# A minibinder against Rickettsiales TsaE

The target was TsaE from Rickettsiales, a protein involved in making the tRNA modification threonylcarbamoyladenosine. The site spanned helices and adjoining loops, with hydrophobic side chains lying among several glutamates.

Target sequence: MQMLNSQTILNSEEETKNFAKAFAATLKPNNIVLLNGDLGVGKTFFCREIIKYFCGENTSIISPTFNLLQTYKTPHFTIYHCDLYRLKSPEEIYELGLEEALSGNLTLIEWSEIIKHLLPTPLIEVNLKLLDDDKRLCNITNEY

Starting binder, 63 residues: SETERRRKLFRLALKFFKEYVEEVKASGDKEILEILKEGMSEKGRKLLSELFKRAMARAKALQ

Computed backbone of the complex, before any changes:
């Protein structure tokens, strides 16, 4: 599956769901995924579809926007879903548990620009941009 | 292992970042303290980004 350095136009929510699940199938333990894009572009929806891929479609998913972090266990690893939109101080970074995430787990981070330079490479970036007619452009890149 | 290398690198970088934040607080530099008090303003984000870069560079030098 060739998703790296590609640009894909997503014409509907169903296409976004299918793309997110295809992307999830490429992920491995210790991957760090950064979700980039403006408010309302679909970052959280994309993350939820990744979580559902690993944990099942009926998984109860709670937005991490207010508590910064939610975790979801699979038989093989834990998914750490972080949203740093409401980060108030540098001290809150100390409490995110990201060191444990790097012990064989999967990390998904929304609004990651503030913390990006503290994270060890490689980083997988999912870049979402709203287009005309409610379409999205999705570009996936690696940072080394 | 590469997993262990990355985890250790993050642990060191986080440690150095904590040290830099404490140095800033102890320095008494009122302009920088004011920036940190404003929450995650644009200036605050830039300051933290520079401290993160510095912390990661220092951690890499110890690898």
């Amino acid at each position: 599956m060739q998703m790296l350095n590609s640009q894909t136009i997503l014409n509907s929510e169903e296409e976004t769901k299918n793309f997110a699940k295809a992307f999830a199938a490429t992920l491995k333990p210790n991957n760090i995924v950064l979700l980039n894009g403006d408010l309302g572009v679909g970052k959280t929806f994309f993350c939820r579809e990744i979580i559902k891929y690993f944990c099942g479609e009926n998984t109860s998913i709670i937005s991490p926007t207010f508590n910064l972090l939610q975790t979801y266990k699979t038989p093989h690893f834990t998914i750490y879903h972080c949203d740093l939109y409401r980060l108030k101080s540098p001290e809150e970074i100390y409490e995110l548990g990201l060191e444990e995430a790097l012990s064989g787990n999967l990390t998904l981070i929304e609004w990651s620009e503030i913390i990006k330079h503290l994270l060890p490479t490689p980083l997988i970036e999912v870049n979402l941009k709203l287009l005309d007619d409610d379409k999205r452009l999705c570009n996936i890149t690696n940072e080394y | 292992s590469e997993t262990e290398r990355r985890r250790k690198l993050f642990r060191l970088a986080l440690k150095f970042f904590k040290e830099y934040v404490e140095e800033v607080k102890a320095s008494g530099d009122k302009e920088i303290l004011e920036i940190l008090k404003e929450g995650m303003s644009e200036k605050g984000r830039k300051l933290l980004s520079e401290l993160f870069k510095r912390a990661m560079a220092r951690a890499k030098a110890l690898q």

All structures and binding effects described here were computed, and none was measured. Each variant was compared with the parent sequence, the best design up to that point. Swaps always refer to binder residues.

## Helix 3 and the loop before it

M56L replaced a helix 3 methionine that rested against target L118. With this swap, predicted affinity fell. Leucine only grazed target H117, L118 and L119, probably because the branched side chain lacked methionine's reach.

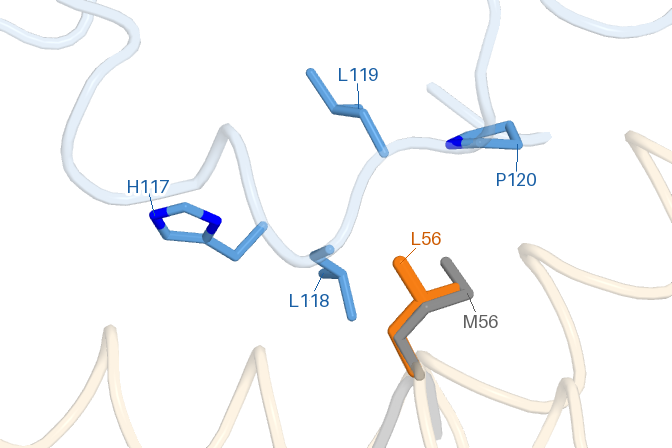
M56L near target H117, L118 and L119, with the old side chain gray, the new one orange and target residues blue. Each close-up shows one of several predicted models, with close polar atoms joined by dashes; the text goes by what most predictions agree on, which may be fewer bonds.

G39P changed a loop glycine that scarcely reached target K88. The swap stabilized the modelled complex and entered the parent sequence. Proline lay against target L87, K88 and S89, while target P90 exchanged a contact with binder F17 for one with binder L36. Proline likely both added surface and stiffened the loop.

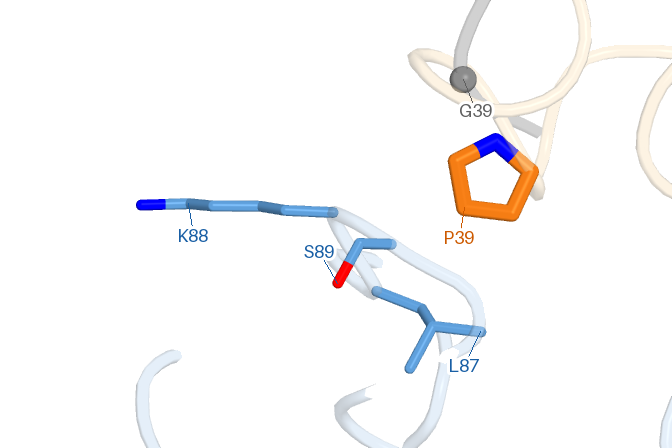
G39P beside target L87, K88 and S89.

F52Q removed a helix 3 ring that touched target I93, I114, I115, H117 and L118. For this binder, the swap was predicted to help binding, and it was kept. Glutamine hydrogen-bonded to the backbone of target I114 and H117. Nearby, binder R45 gained a salt bridge to target E113, and binder S49 a hydrogen bond to target H117. Losing the bulky ring may have let the helix settle better.

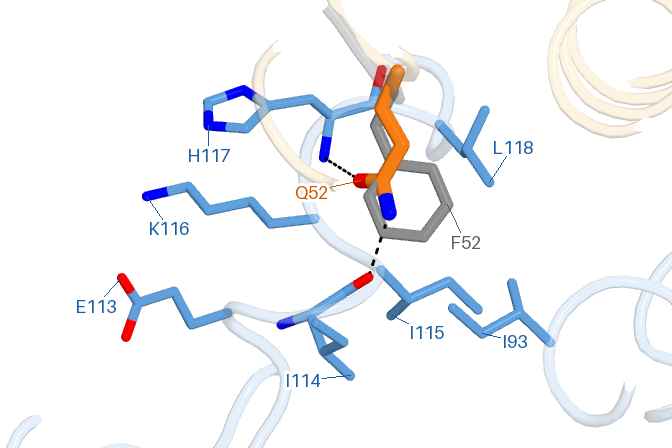
F52Q with target I114, H117 and L118.

## Helix 1 and its neighbours

T3Q lengthened a helix 1 residue that hydrogen-bonded to target N30. In silico, affinity was essentially unaltered, and the parent sequence stood. Glutamine bonded to the same partner, so either polar group seemed adequate, although binder R7 lost its salt bridges to target E99 and E100.

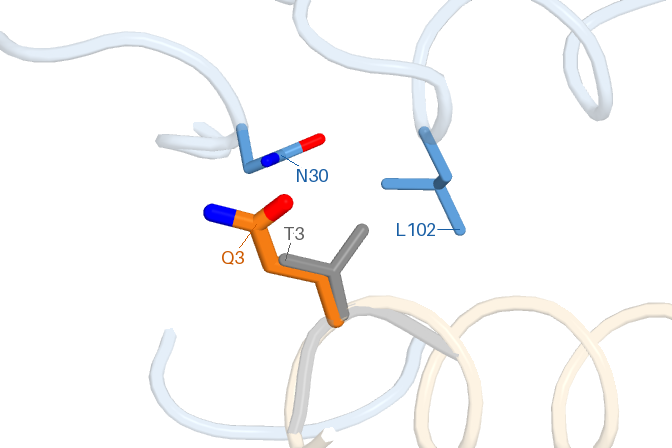
T3Q near target N30 and L102.

A13E+V21M+P39L altered two helix 1 positions and the loop. The alanine had brushed target L118, the valine had touched target P90, and the proline had covered target L87 to S89. In the presence of these swaps, predicted binding was greatly diminished. The binder could not be placed reliably, so no contacts explained the loss. A charge beside a hydrophobic patch or a looser loop were both possible causes.

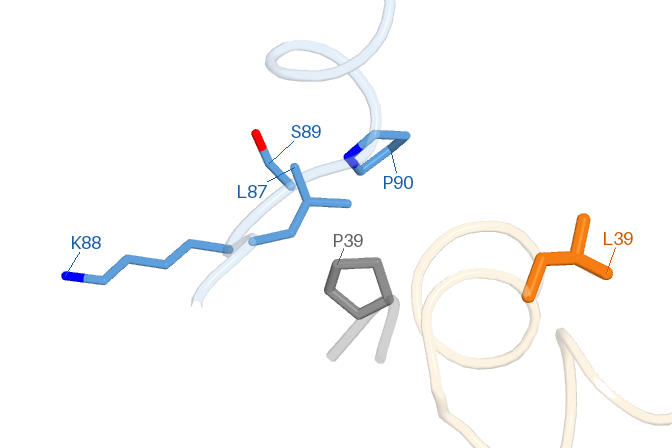
P39L near target L87, K88 and S89, with the variant overlaid on the parent's pose.

F10H changed a helix 1 ring nestled among target L98, E99, L102 and L118 to P120. The thing to know is that it left the predicted interaction about the same, so phenylalanine stayed. Histidine still touched target E99, L102 and L118, and a new hydrogen bond to that last residue's backbone perhaps offset the lost packing.

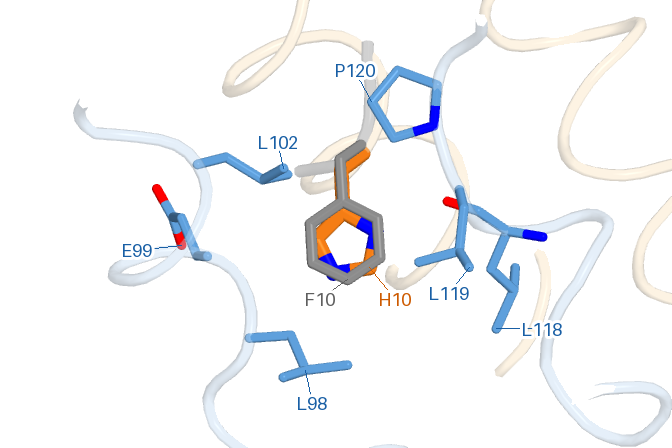
F10H among target L98, E99, L102 and L118.

## Around the target's exposed backbone

Q52Y replaced the glutamine bonded to the backbone of target I114 and H117. With this swap, computed affinity fell sharply. Tyrosine touched the same residues as the original phenylalanine, while the backbone bonds vanished, as did the bond from binder S49 to target H117. A large ring apparently fitted poorly here despite its broad contact.

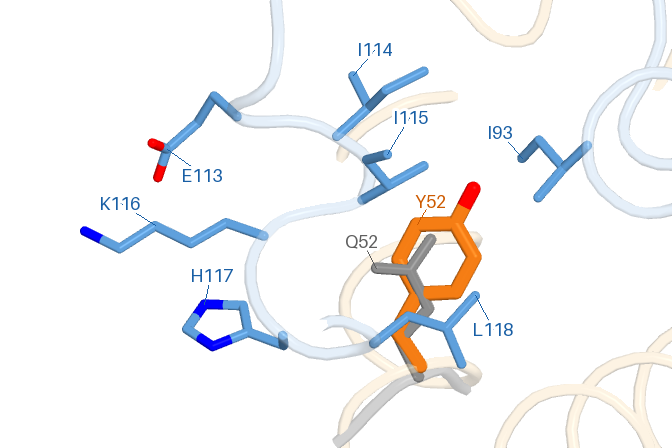
Q52Y with target I93, I114, H117 and L118.

R7K+E22L+K37Q spanned helices 1 and 2. The arginine had formed salt bridges with target E99 and E100 and a hydrogen bond with target S103, whereas binder E22 and K37 had only skimmed target Y94 and K88, respectively. The modelled complex was about as stable as before, and the swaps were dropped. Lysine kept the hydrogen bond without the bridges, and the other two positions remained peripheral. Exposed salt bridges often contribute little because water competes for the charges, as may have happened here.

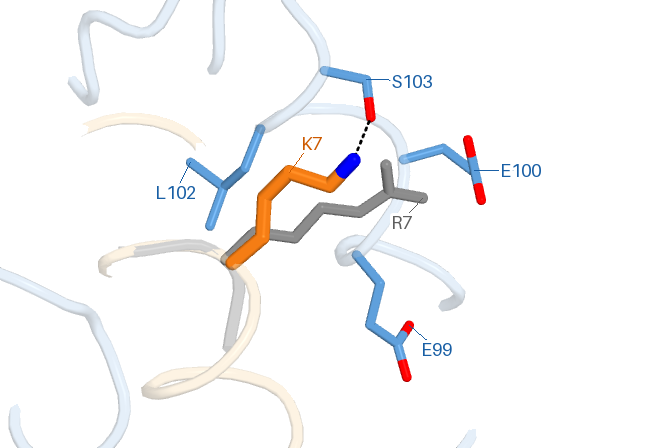
R7K near target E99, E100, L102 and S103.

R6Y replaced a helix 1 arginine that hydrogen-bonded to the backbone of target N30, P120, T121 and P122. For this binder, the swap was predicted to hinder binding. Tyrosine still leaned on target P120 but bonded only to target T121. A lone hydroxyl presumably could not replace arginine's fan of hydrogen-bond donors.

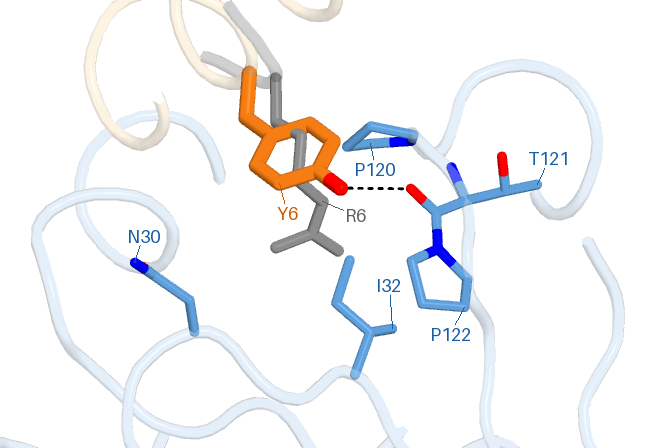
R6Y beside target N30, P120, T121 and P122.

Q52G deleted the side chain that bonded to the backbone of target I114 and H117. In silico, affinity hardly moved, and glutamine remained. Glycine made only faint contact with target H117 and L118, and binder S49 again lost its hydrogen bond. This suggested that glutamine's advantage came mainly from removing the ring, with its polar bonds dispensable.

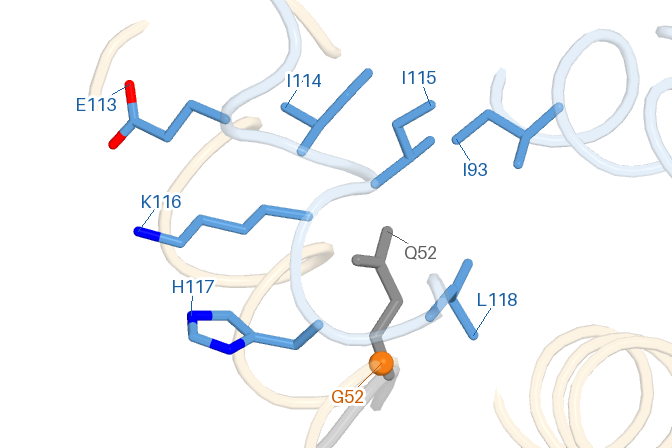
Q52G near target I114, H117 and L118.

K8E+E38N+Q52A changed that same glutamine, along with a helix 1 lysine and a loop glutamate that had no lasting target contact. In their presence, predicted binding appeared enhanced, and this variant became the parent sequence. Alanine sat against target H117 and L118, while the other two stayed off the target. Binder L9, A13 and L14 gained contacts with target P120, L118 and E99, respectively. A small residue may have allowed closer seating, but no single swap could be credited.

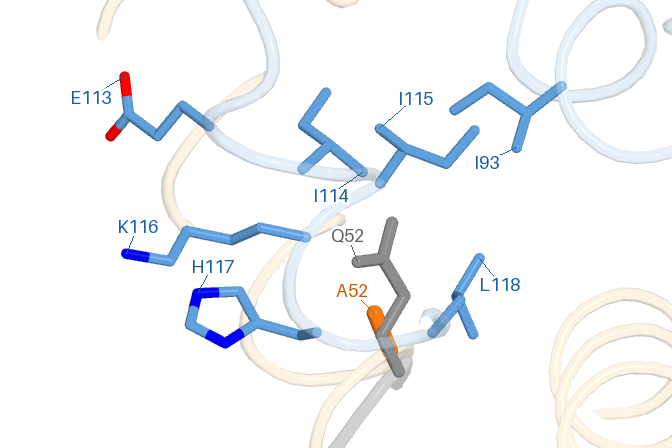
Q52A beside target H117 and L118.

## The hydrophobic patch and its rim

M40Q replaced a loop methionine lying against target L87. The point to note is that it left the computed interaction about as strong, and it was not adopted. Glutamine instead hydrogen-bonded to the backbone of target L84 and W111, seemingly an even trade.

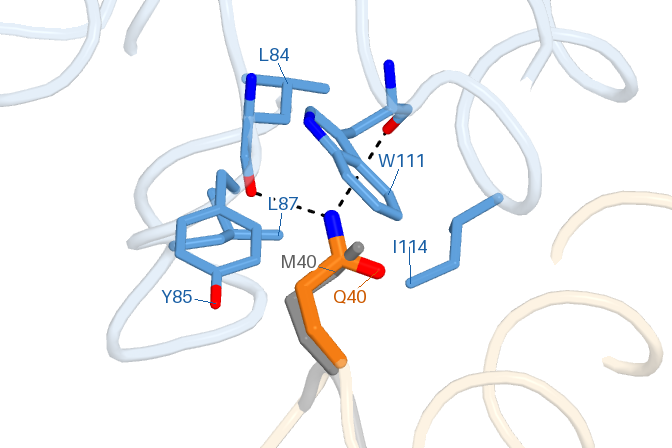
M40Q among target L84, L87 and W111.

F17L shrank a helix 1 residue that met target I93, Y94 and L118. With this swap, expected affinity dropped. Leucine kept those partners, but binder L9 and A13 lost their packing, and binder R6 its bond to target P122. The larger ring probably filled the patch better and helped position the helix.

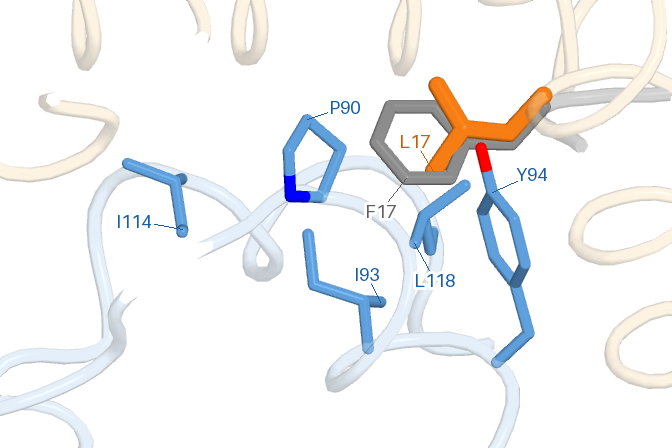
F17L against target I93, Y94 and L118.

L48H+K53E+M56A altered helix 3, where the leucine had touched target P90 and I114, the lysine target H117, and the methionine target L118 and L119. Together the swaps destabilized the modelled complex. Histidine and glutamate retained their partners, but alanine lost methionine's. That loss echoed M56L, although placing polar histidine on a hydrophobic surface might also have hurt.

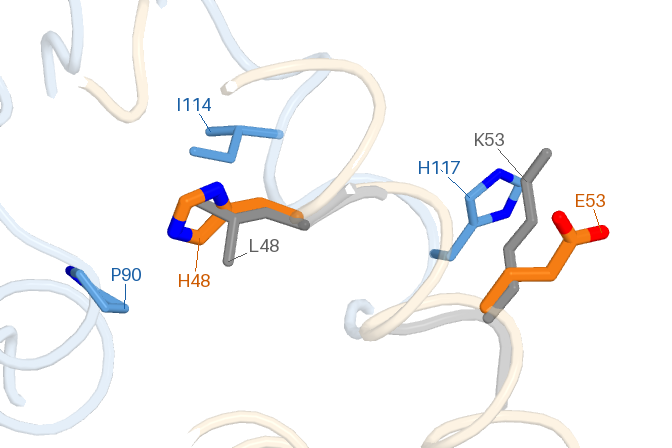
L48H+K53E with target P90, I114 and H117.

P39G restored glycine where proline had covered target L87, K88 and S89. For this binder, the reversal hindered predicted binding. Glycine merely brushed target K88 and I114, and binder L9, A13 and L14 lost their recently gained contacts. Proline's influence thus seemed to extend to the seating of helix 1.

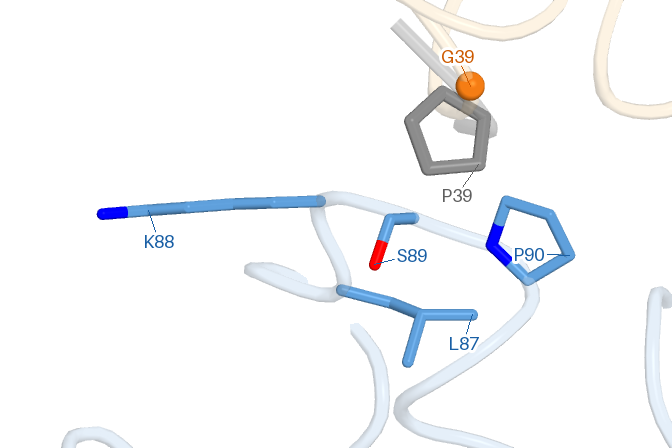
P39G beside target L87, K88 and S89.

R11N changed a helix 1 arginine that had paired with target E99 in the starting design but had no persistent contact in the parent sequence. In silico, affinity held level, and arginine stayed. Asparagine only just reached target E99, so the position probably contributed little.

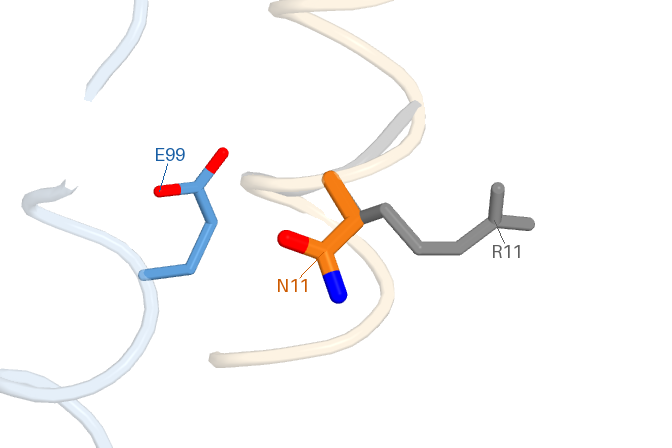
R11N near target E99.

K53L replaced a helix 3 lysine resting on target H117. In its presence, modelled binding appeared unaffected, and the swap was not kept. Leucine made the same contact, suggesting that the positive charge was unnecessary.

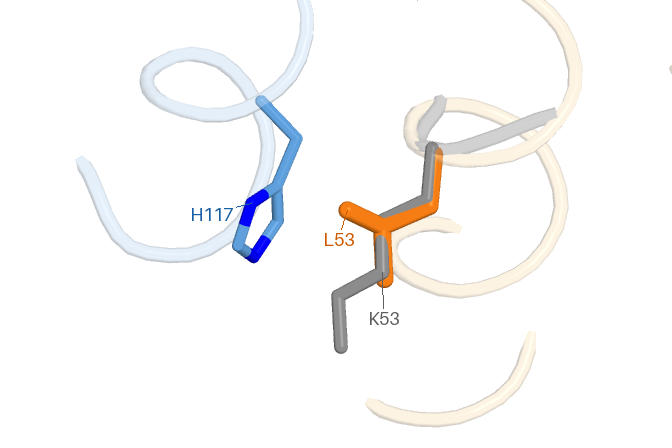
K53L beside target H117.

F10L+A13G+V21I ran along helix 1. The phenylalanine had occupied the patch between target L98, L102 and L118 to P120, the alanine had touched target L118, and the valine target P90. The thing to know about this variant is that it weakened the predicted interaction. Leucine lost target L118 and L119, glycine hardly reached target L118, and isoleucine added target Y94. Thinner packing and glycine's poor helix propensity were plausible causes, but could not be separated.

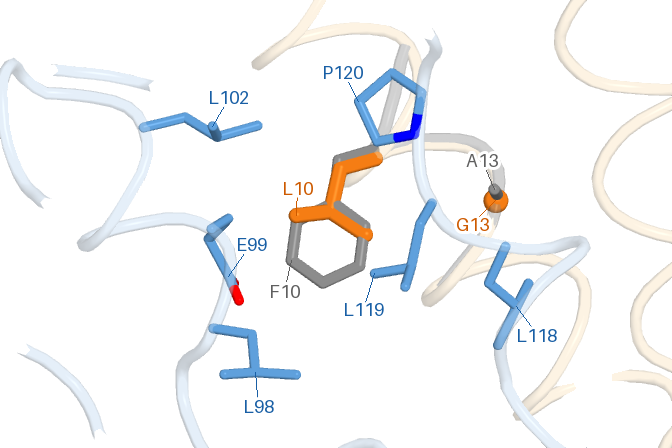
F10L+A13G with target L98, L102, L118 and L119.

## The interface as a whole

The best design was the K8E+E38N+Q52A variant, which differed from the start by K8E+E38N+G39P+F52A. It was predicted to bind far better than the start, with a confidently modelled interface.

Its sequence: SETERRRELFRLALKFFKEYVEEVKASGDKEILEILKNPMSEKGRKLLSELAKRAMARAKALQ

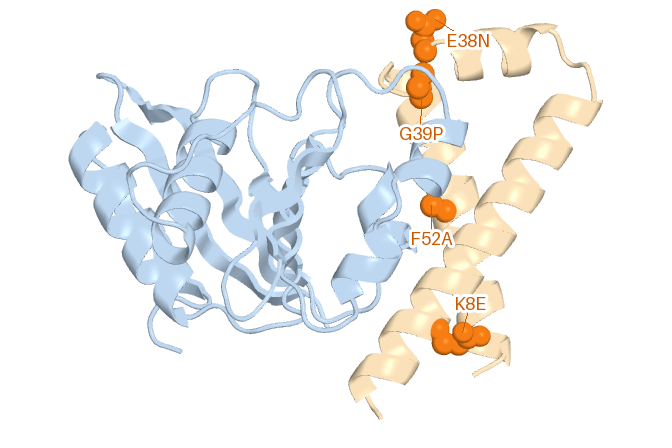
The final complex, with the target pale blue, the binder pale orange and side chains differing from the start as orange spheres.

The predictions favored a binder that covered the hydrophobic surface around target L118, using phenylalanine at position 17, a long methionine at 56 and a ring at 10, either phenylalanine or histidine. On the flanks, they favored arginine at 6 to bond with the target backbone, and proline at 39 against target L87 to S89. Binder position 52 did best without a ring: alanine featured in the best design, and glutamine and glycine were comparable to each other. Binder positions 3, 7, 11, 22, 37, 40 and 53 each tolerated a substitution.

The predictions argued most clearly against a bulky aromatic at 52, and also against leucine at 17 or 56, tyrosine at 6 and glycine at 39.